# Tuning a minibinder against a YdhG-like protein

The target is a YdhG-like domain-containing protein from an unclassified Arcobacter.

Target sequence: MQYDIDINGPYKELFLYVRELLISFEDMSEKRTSHITSFHCEGSGICYIKTHDTGLTIAMFKGAYLKDEHTLFSGLGKTIRHMYMANKKDIKKDILLEYFQNAIVYNIEKEEKKLMAKLYKKNKVSY

Starting binder: MSPEMARKLEDFRRRLAAGTMTEAELEAMSDEIFLLIEYYYARLGELQAEGEEENAEEIATVKEIINQLEQHLVAAMDQLFRLQ

A model of the two together, with the target as the first chain:
């Protein structure tokens, strides 16, 4: 499990710090697969985290749809954006929490739009 | 892109769209997708170091492969979560 590598490596304190920030959110679920530790909230993915030999990657699953006000995102894809930290000072705690909260809000708003679209289709047929 | 990789990407898309995979199948797919993503990011770095202009077509192909793999990873992880 990648989690066992992350908690026993040179960046274990950084990994555990960011993990504690993520699980501090209400209803945040943690899921571990062979290659990543991922976090899910409001019915969809928020991010995964993984250490490397130079630091920690925080990969925001829906990052392309989030505002990058602090210019932290990198990435090539149409959905995932990456943030990188070598130590706790690289990104302020409040900024990390802001980015995680924005991802949670994105998931909430997406589910609300999906529900409203279903309701409009039912009412449209009635009217 | 190679015929083998094009078939693999289409197979991922088809299986994810069907929405009928078990937890074990989704875990195996997500693991395979993640390993491919790591491979192609490394390949991208090599191509860029050799020469961005000389390798422009291959770089564009690798970027598109990464894009599709990342979209599939998100979909696979979302389905895996919903089964839990």

Every structure and effect described here comes from a computed model of the interface, not from measurement.

## 1. What does V74Y do in the binder's third helix?

Result: Predicted binding is sharply reduced. In the starting design, our first baseline, V74 nestles against target F61, K62 and I80. With tyrosine, the model finds no reliable placement for the binder, suggesting that the ring is too bulky for this spot.

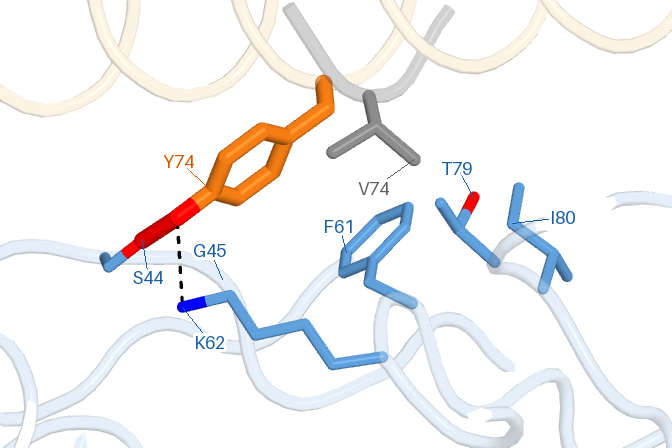
V74Y beside target F61, K62 and I80, with the old side chain gray, the new one orange and target residues blue. Each close-up shows one of several predicted models, with close polar atoms joined by dashes; the discussion ignores those that don't recur across predictions.

## 2. How does E70I, one turn away, fare?

Result: It brings a large predicted loss. Binder E70 lies against target I80, so isoleucine might seem a natural partner, yet no convincing complex emerges. Glutamate may offer a useful combination: a flexible stem for packing and a charged tip that tolerates water.

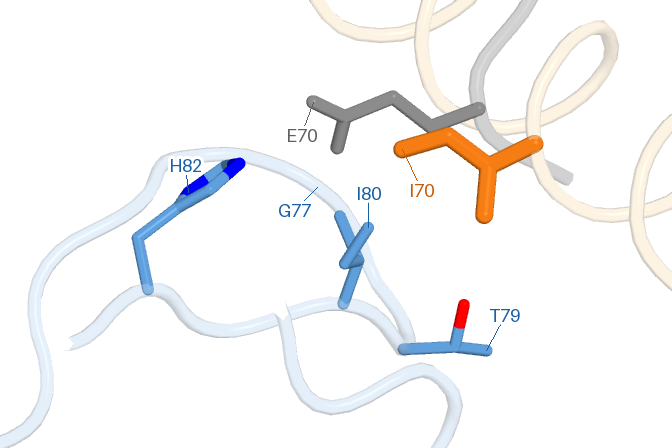
E70I near target G77, T79, I80 and H82.

## 3. What about E70K at the same position?

Result: This variant is also far less likely to bind, by the model. Lysine has a flexible stem that could reach target I80, but the binder's placement becomes uncertain. Both replacements remove a negative charge, which may matter on a target face rich in lysines.

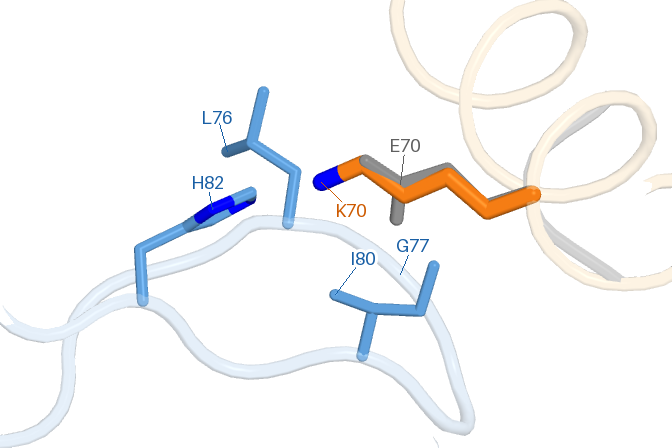
E70K, overlaid on the baseline pose, near target L76, G77, I80 and H82.

## 4. What happens with D31E in the second helix?

Result: Predicted binding is greatly reduced. Binder D31 hydrogen-bonds to target S34 and rests on H35, both in a loop. Glutamate keeps the charge but adds a carbon, and no dependable pose remains. The hydrogen bond plausibly needs aspartate's shorter reach.

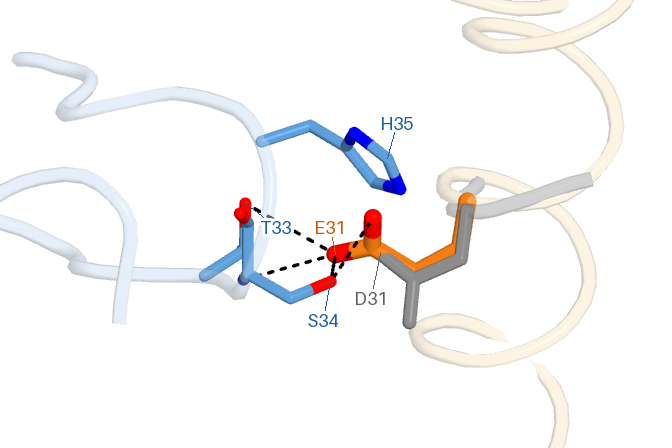
D31E beside target T33, S34 and H35.

## 5. And the opposite swap, E27D?

Result: The model predicts a large loss. E27, in the binder's second helix, forms a salt bridge with target K31. The aspartate variant cannot be placed reliably, perhaps because its shorter side chain falls short of the lysine. Conserving charge does not necessarily conserve an interaction.

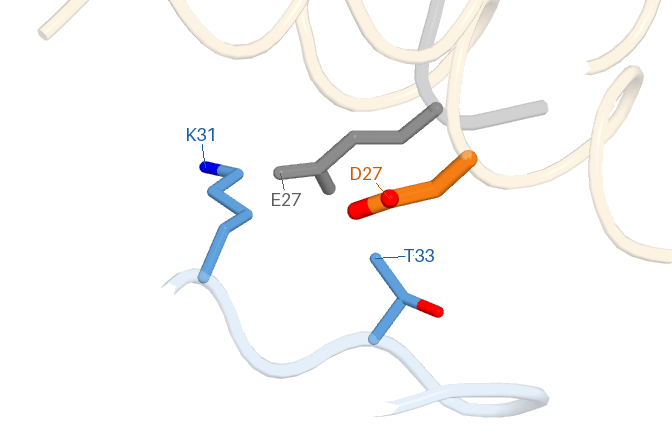
E27D beside target K31 and T33.

## 6. What does E46Q, farther along that helix, change?

Result: Predicted binding is improved, and E46Q joins the baseline. Neither side chain at position 46 makes steady contact with the target. Elsewhere, binder F81 picks up contacts with target K31, S38 and S44. The contacts do not explain how removing this charge leads there.

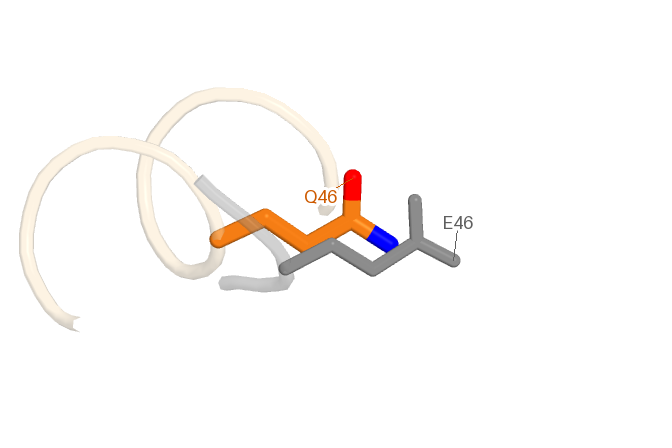
E46Q, with no target residue close enough to draw.

## 7. How does R82F play out near the binder's C-terminus?

Result: It gives a predicted loss. Binder R82 forms a salt bridge with target E111, though it also sits near the positive K114. Phenylalanine finds no lasting partner.

Binder M77 gains contacts with target T33 and I36, but binder E38 loses its bridge to target K50, and binder F81 leaves target K31 and S38. The cost may therefore be spread across the interface.

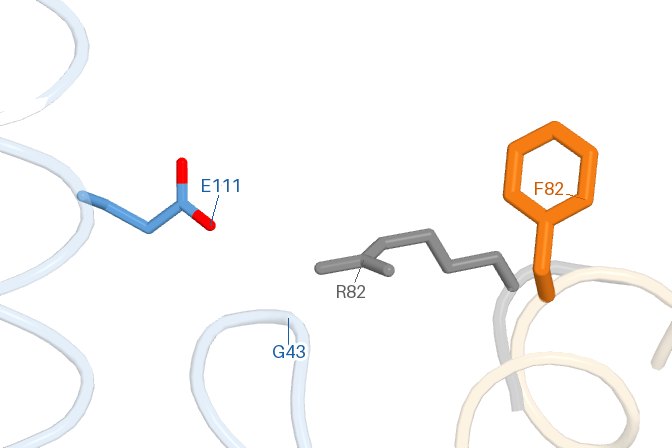
R82F near target G43 and E111.

## 8. What comes of N67D in the third helix?

Result: The variant is more likely to bind, by the model, and becomes the baseline. Binder N67 already touches target K78 and hydrogen-bonds to its backbone. Aspartate keeps both interactions, packs against G77 and adds a salt bridge to K78. A similar shape with a complementary charge probably explains the gain.

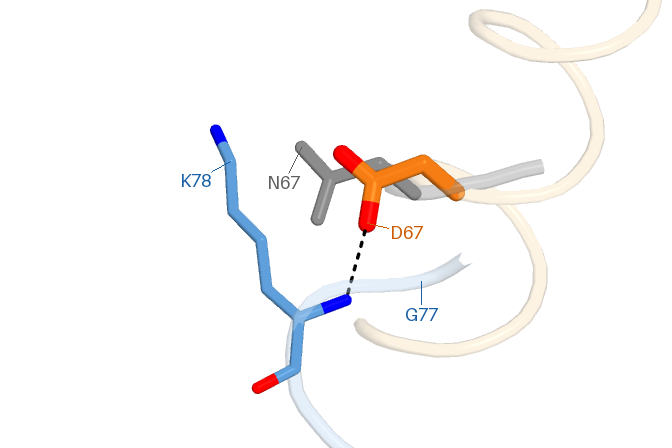
N67D beside target G77 and K78.

## 9. What is the effect of L80F?

Result: Predicted binding is heavily reduced. L80, late in the binder's third helix, leans on target K31, and the phenylalanine variant has no trustworthy pose. A rigid ring might crowd this lysine, which also pairs with acidic residues on the binder.

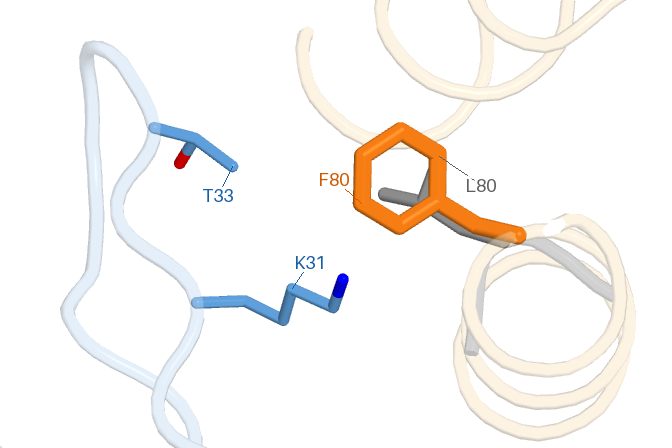
L80F beside target K31 and T33.

## 10. What do Y41N, D67N and F81N do together?

Result: They bring a large predicted loss. In the baseline, binder Y41 in the second helix touches target L76, D67 pairs with target K78, and F81 in the third helix spans target K31, S38, H40, G45 and F61.

The asparagines remove two rings and undo the earlier charge gain, leaving no credible complex. Their individual shares cannot be separated.

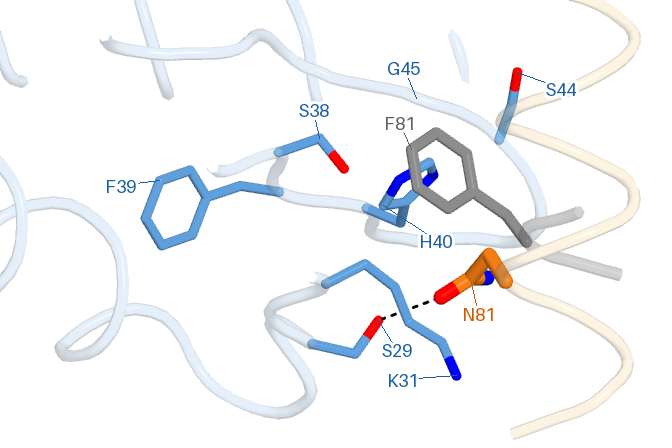
F81N among target residues including K31, S38, H40 and G45.

## 11. How about E23D, L35Y and D67Y?

Result: The model makes this variant much less likely to bind. In the binder's second helix, E23 forms a salt bridge with target K31 and L35 touches target H35, while D67 in the third holds target K78. Shortening one acid and introducing two rings leaves the pose unresolved, and any of the three could be responsible.

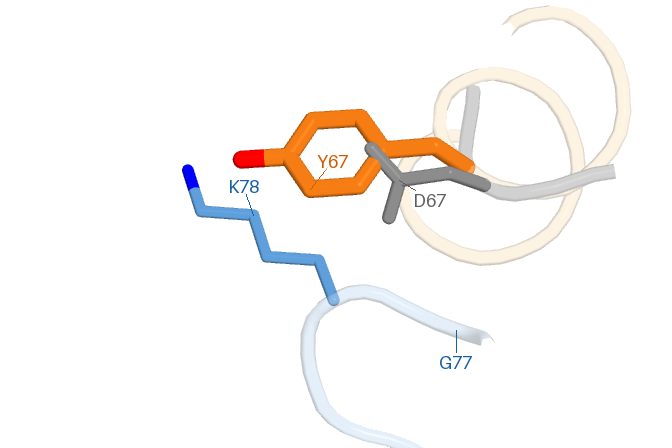
D67Y, one of the three mutations, beside target G77 and K78.

## 12. Where do F34S, Q71W and D78Q lead?

Result: Predicted binding is strongly reduced, with no well-defined complex. Binder F34, in the second helix, covers target H35, I36, Y48 and K50. In the third helix, Q71 only grazes target K78 and T79, while D78 bonds to the target's G45 backbone and pairs with K62. Lost packing, added bulk and lost charge are all possible causes.

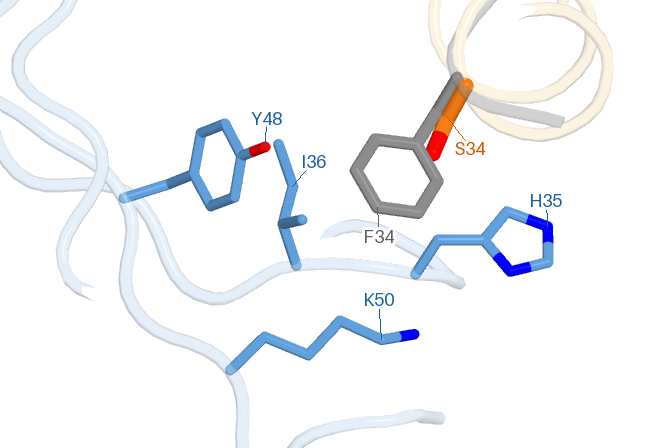
F34S, overlaid on the baseline pose, beside target H35, I36, Y48 and K50.

## 13. What does D67Y do alone?

Result: A large predicted loss follows. Tyrosine still touches target G77 and K78, but gives up the backbone hydrogen bond and the salt bridge. Binder E70 and M77 find new contacts, while V74 loses target K62 and F81 loses target F61.

Aspartate thus beats both asparagine and tyrosine, suggesting that this loop favors a compact, charged hydrogen-bond acceptor. D67Y alone could account for variant 11's loss, though its companions may also contribute.

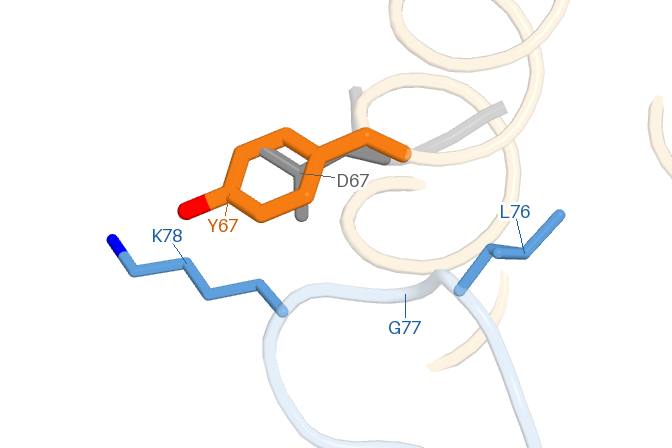
D67Y beside target L76, G77 and K78.

## 14. What about Q84I at the binder's tip?

Result: Predicted binding is essentially unchanged, and the baseline keeps Q84. Glutamine touches target H40, while isoleucine touches both H40 and K31. Extra contact may count for little at a chain end, which is often mobile.

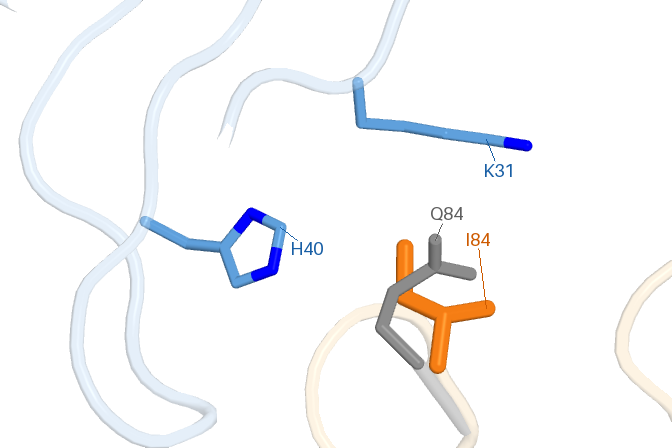
Q84I beside target K31 and H40.

## 15. How do T20D, L73F and A75D fare as a set?

Result: They give a predicted gain, and all three enter the baseline. L73, in the binder's third helix, only brushes target Y48 and I80, whereas F73 settles against I36, Y48 and F61. Binder Q84 also gains a hydrogen bond to target K31.

Positions 20, in a loop, and 75, in the third helix, have no steady target contact before or after. Filling a hydrophobic patch is an appealing explanation, but L73F is not tested alone, and the added negative charges could matter too.

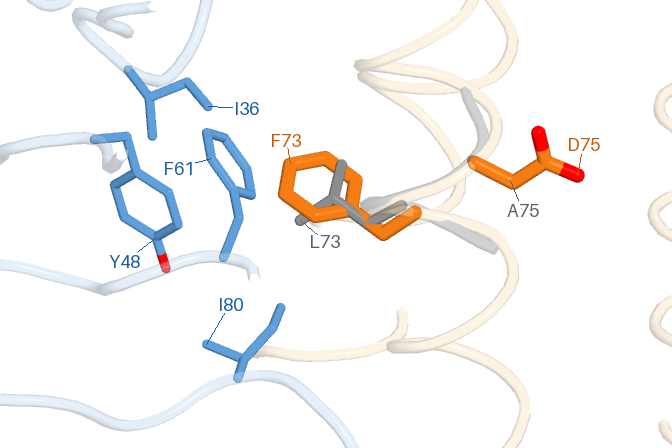
L73F and A75D, with target I36, Y48, F61 and I80.

## 16. What follows from E23D, E70L and V74F?

Result: Predicted binding is severely reduced, and the model cannot settle on a pose. The mutations alter binder E23's salt bridge to target K31, E70's contact with target I80 and V74's seat against target F61, K62 and I80. The last two resemble variants 2 and 1, but no single cause is isolated.

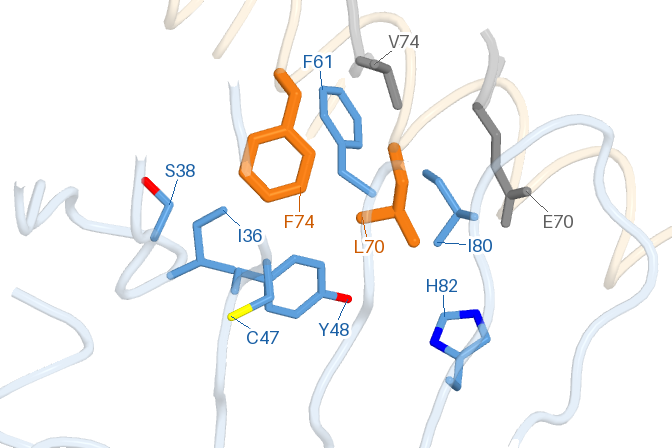
V74F and E70L near target residues including Y48, F61 and I80.

## 17. And E70Q, V74L and R82L?

Result: This set is far less likely to bind, by the model. Binder Q70 keeps target I80 and adds a hydrogen bond to the L76 backbone. L74 keeps valine's partners and adds target T79. L82 removes a positive charge near target K114 but makes no steady contact.

However, binder D78 loses its salt bridge to target K62, and binder F81 trades target G45 and F61 for S29, E30 and F39. This rearrangement may outweigh the local additions, though it cannot be pinned on one mutation.

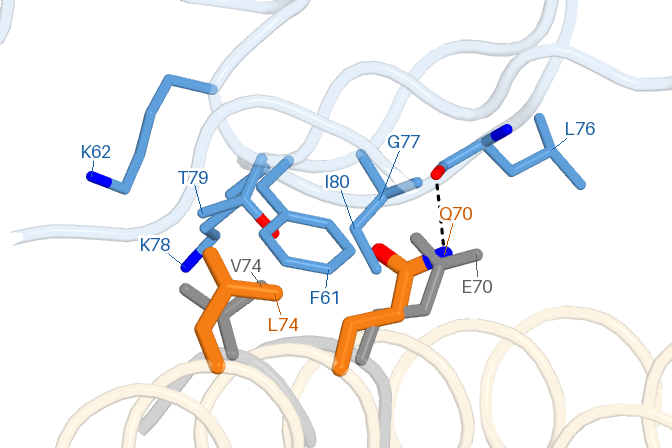
V74L and E70Q near target F61, K62, L76, T79 and I80.

## 18. What does F81Q do in the third helix?

Result: The predicted loss is large. Of binder F81's partners, target K31, S38, H40, G45 and F61, glutamine keeps only H40, adding a hydrogen bond to S29.

Binder Y41 and E70 gain hydrogen bonds to the target backbone, but the bridge from binder D78 to target K62 disappears, as does the bond from binder Q84 to target K31. The ring probably anchors this end of the helix, consistent with the loss in variant 10, which includes F81N.

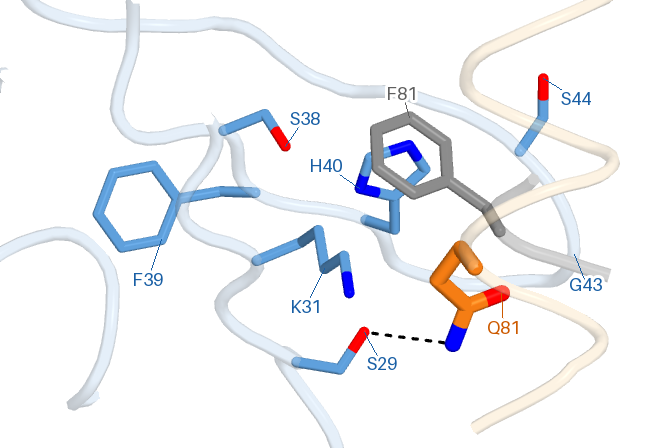
F81Q among target residues including S29, K31, S38 and H40.

## What this target wants from a binder

The best design is variant 15, which carries T20D, E46Q, N67D, L73F and A75D. Its modelled interface is confident, and its predicted binding is greatly improved over the start.

Final binder: MSPEMARKLEDFRRRLAAGDMTEAELEAMSDEIFLLIEYYYARLGQLQAEGEEENAEEIATVKEIIDQLEQHFVDAMDQLFRLQ

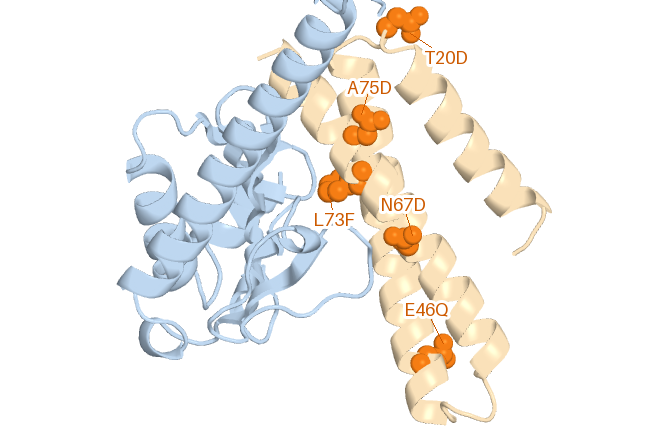
The final complex, with the target pale blue, the binder pale orange and the changed side chains as orange spheres.

The predictions favor a hydrophobic center. Binder F34 and F73 cover target I36 and Y48, while F73, V74, M77 and F81 gather around target F61. Single mutations support an aromatic ring at 81 and a compact side chain at 74. The evidence for F34 and F73 comes from contacts and combined mutations.

Around that center, they favor acids facing the target's lysines: binder E23 and E27 with K31, E38 with K50, D67 with K78, and D78 with K62. Length appears to matter too, with glutamate preferred at 27 and aspartate at 31, where the partner is target S34. Glutamate also beats every replacement tried at 70.

The predictions disfavor aromatic rings at binder positions 67, 74, 80 and 82, and polar amides at 81, while position 84 tolerates either glutamine or isoleucine. Above all, new contacts are a poor guide when a mutation displaces existing salt bridges and packing.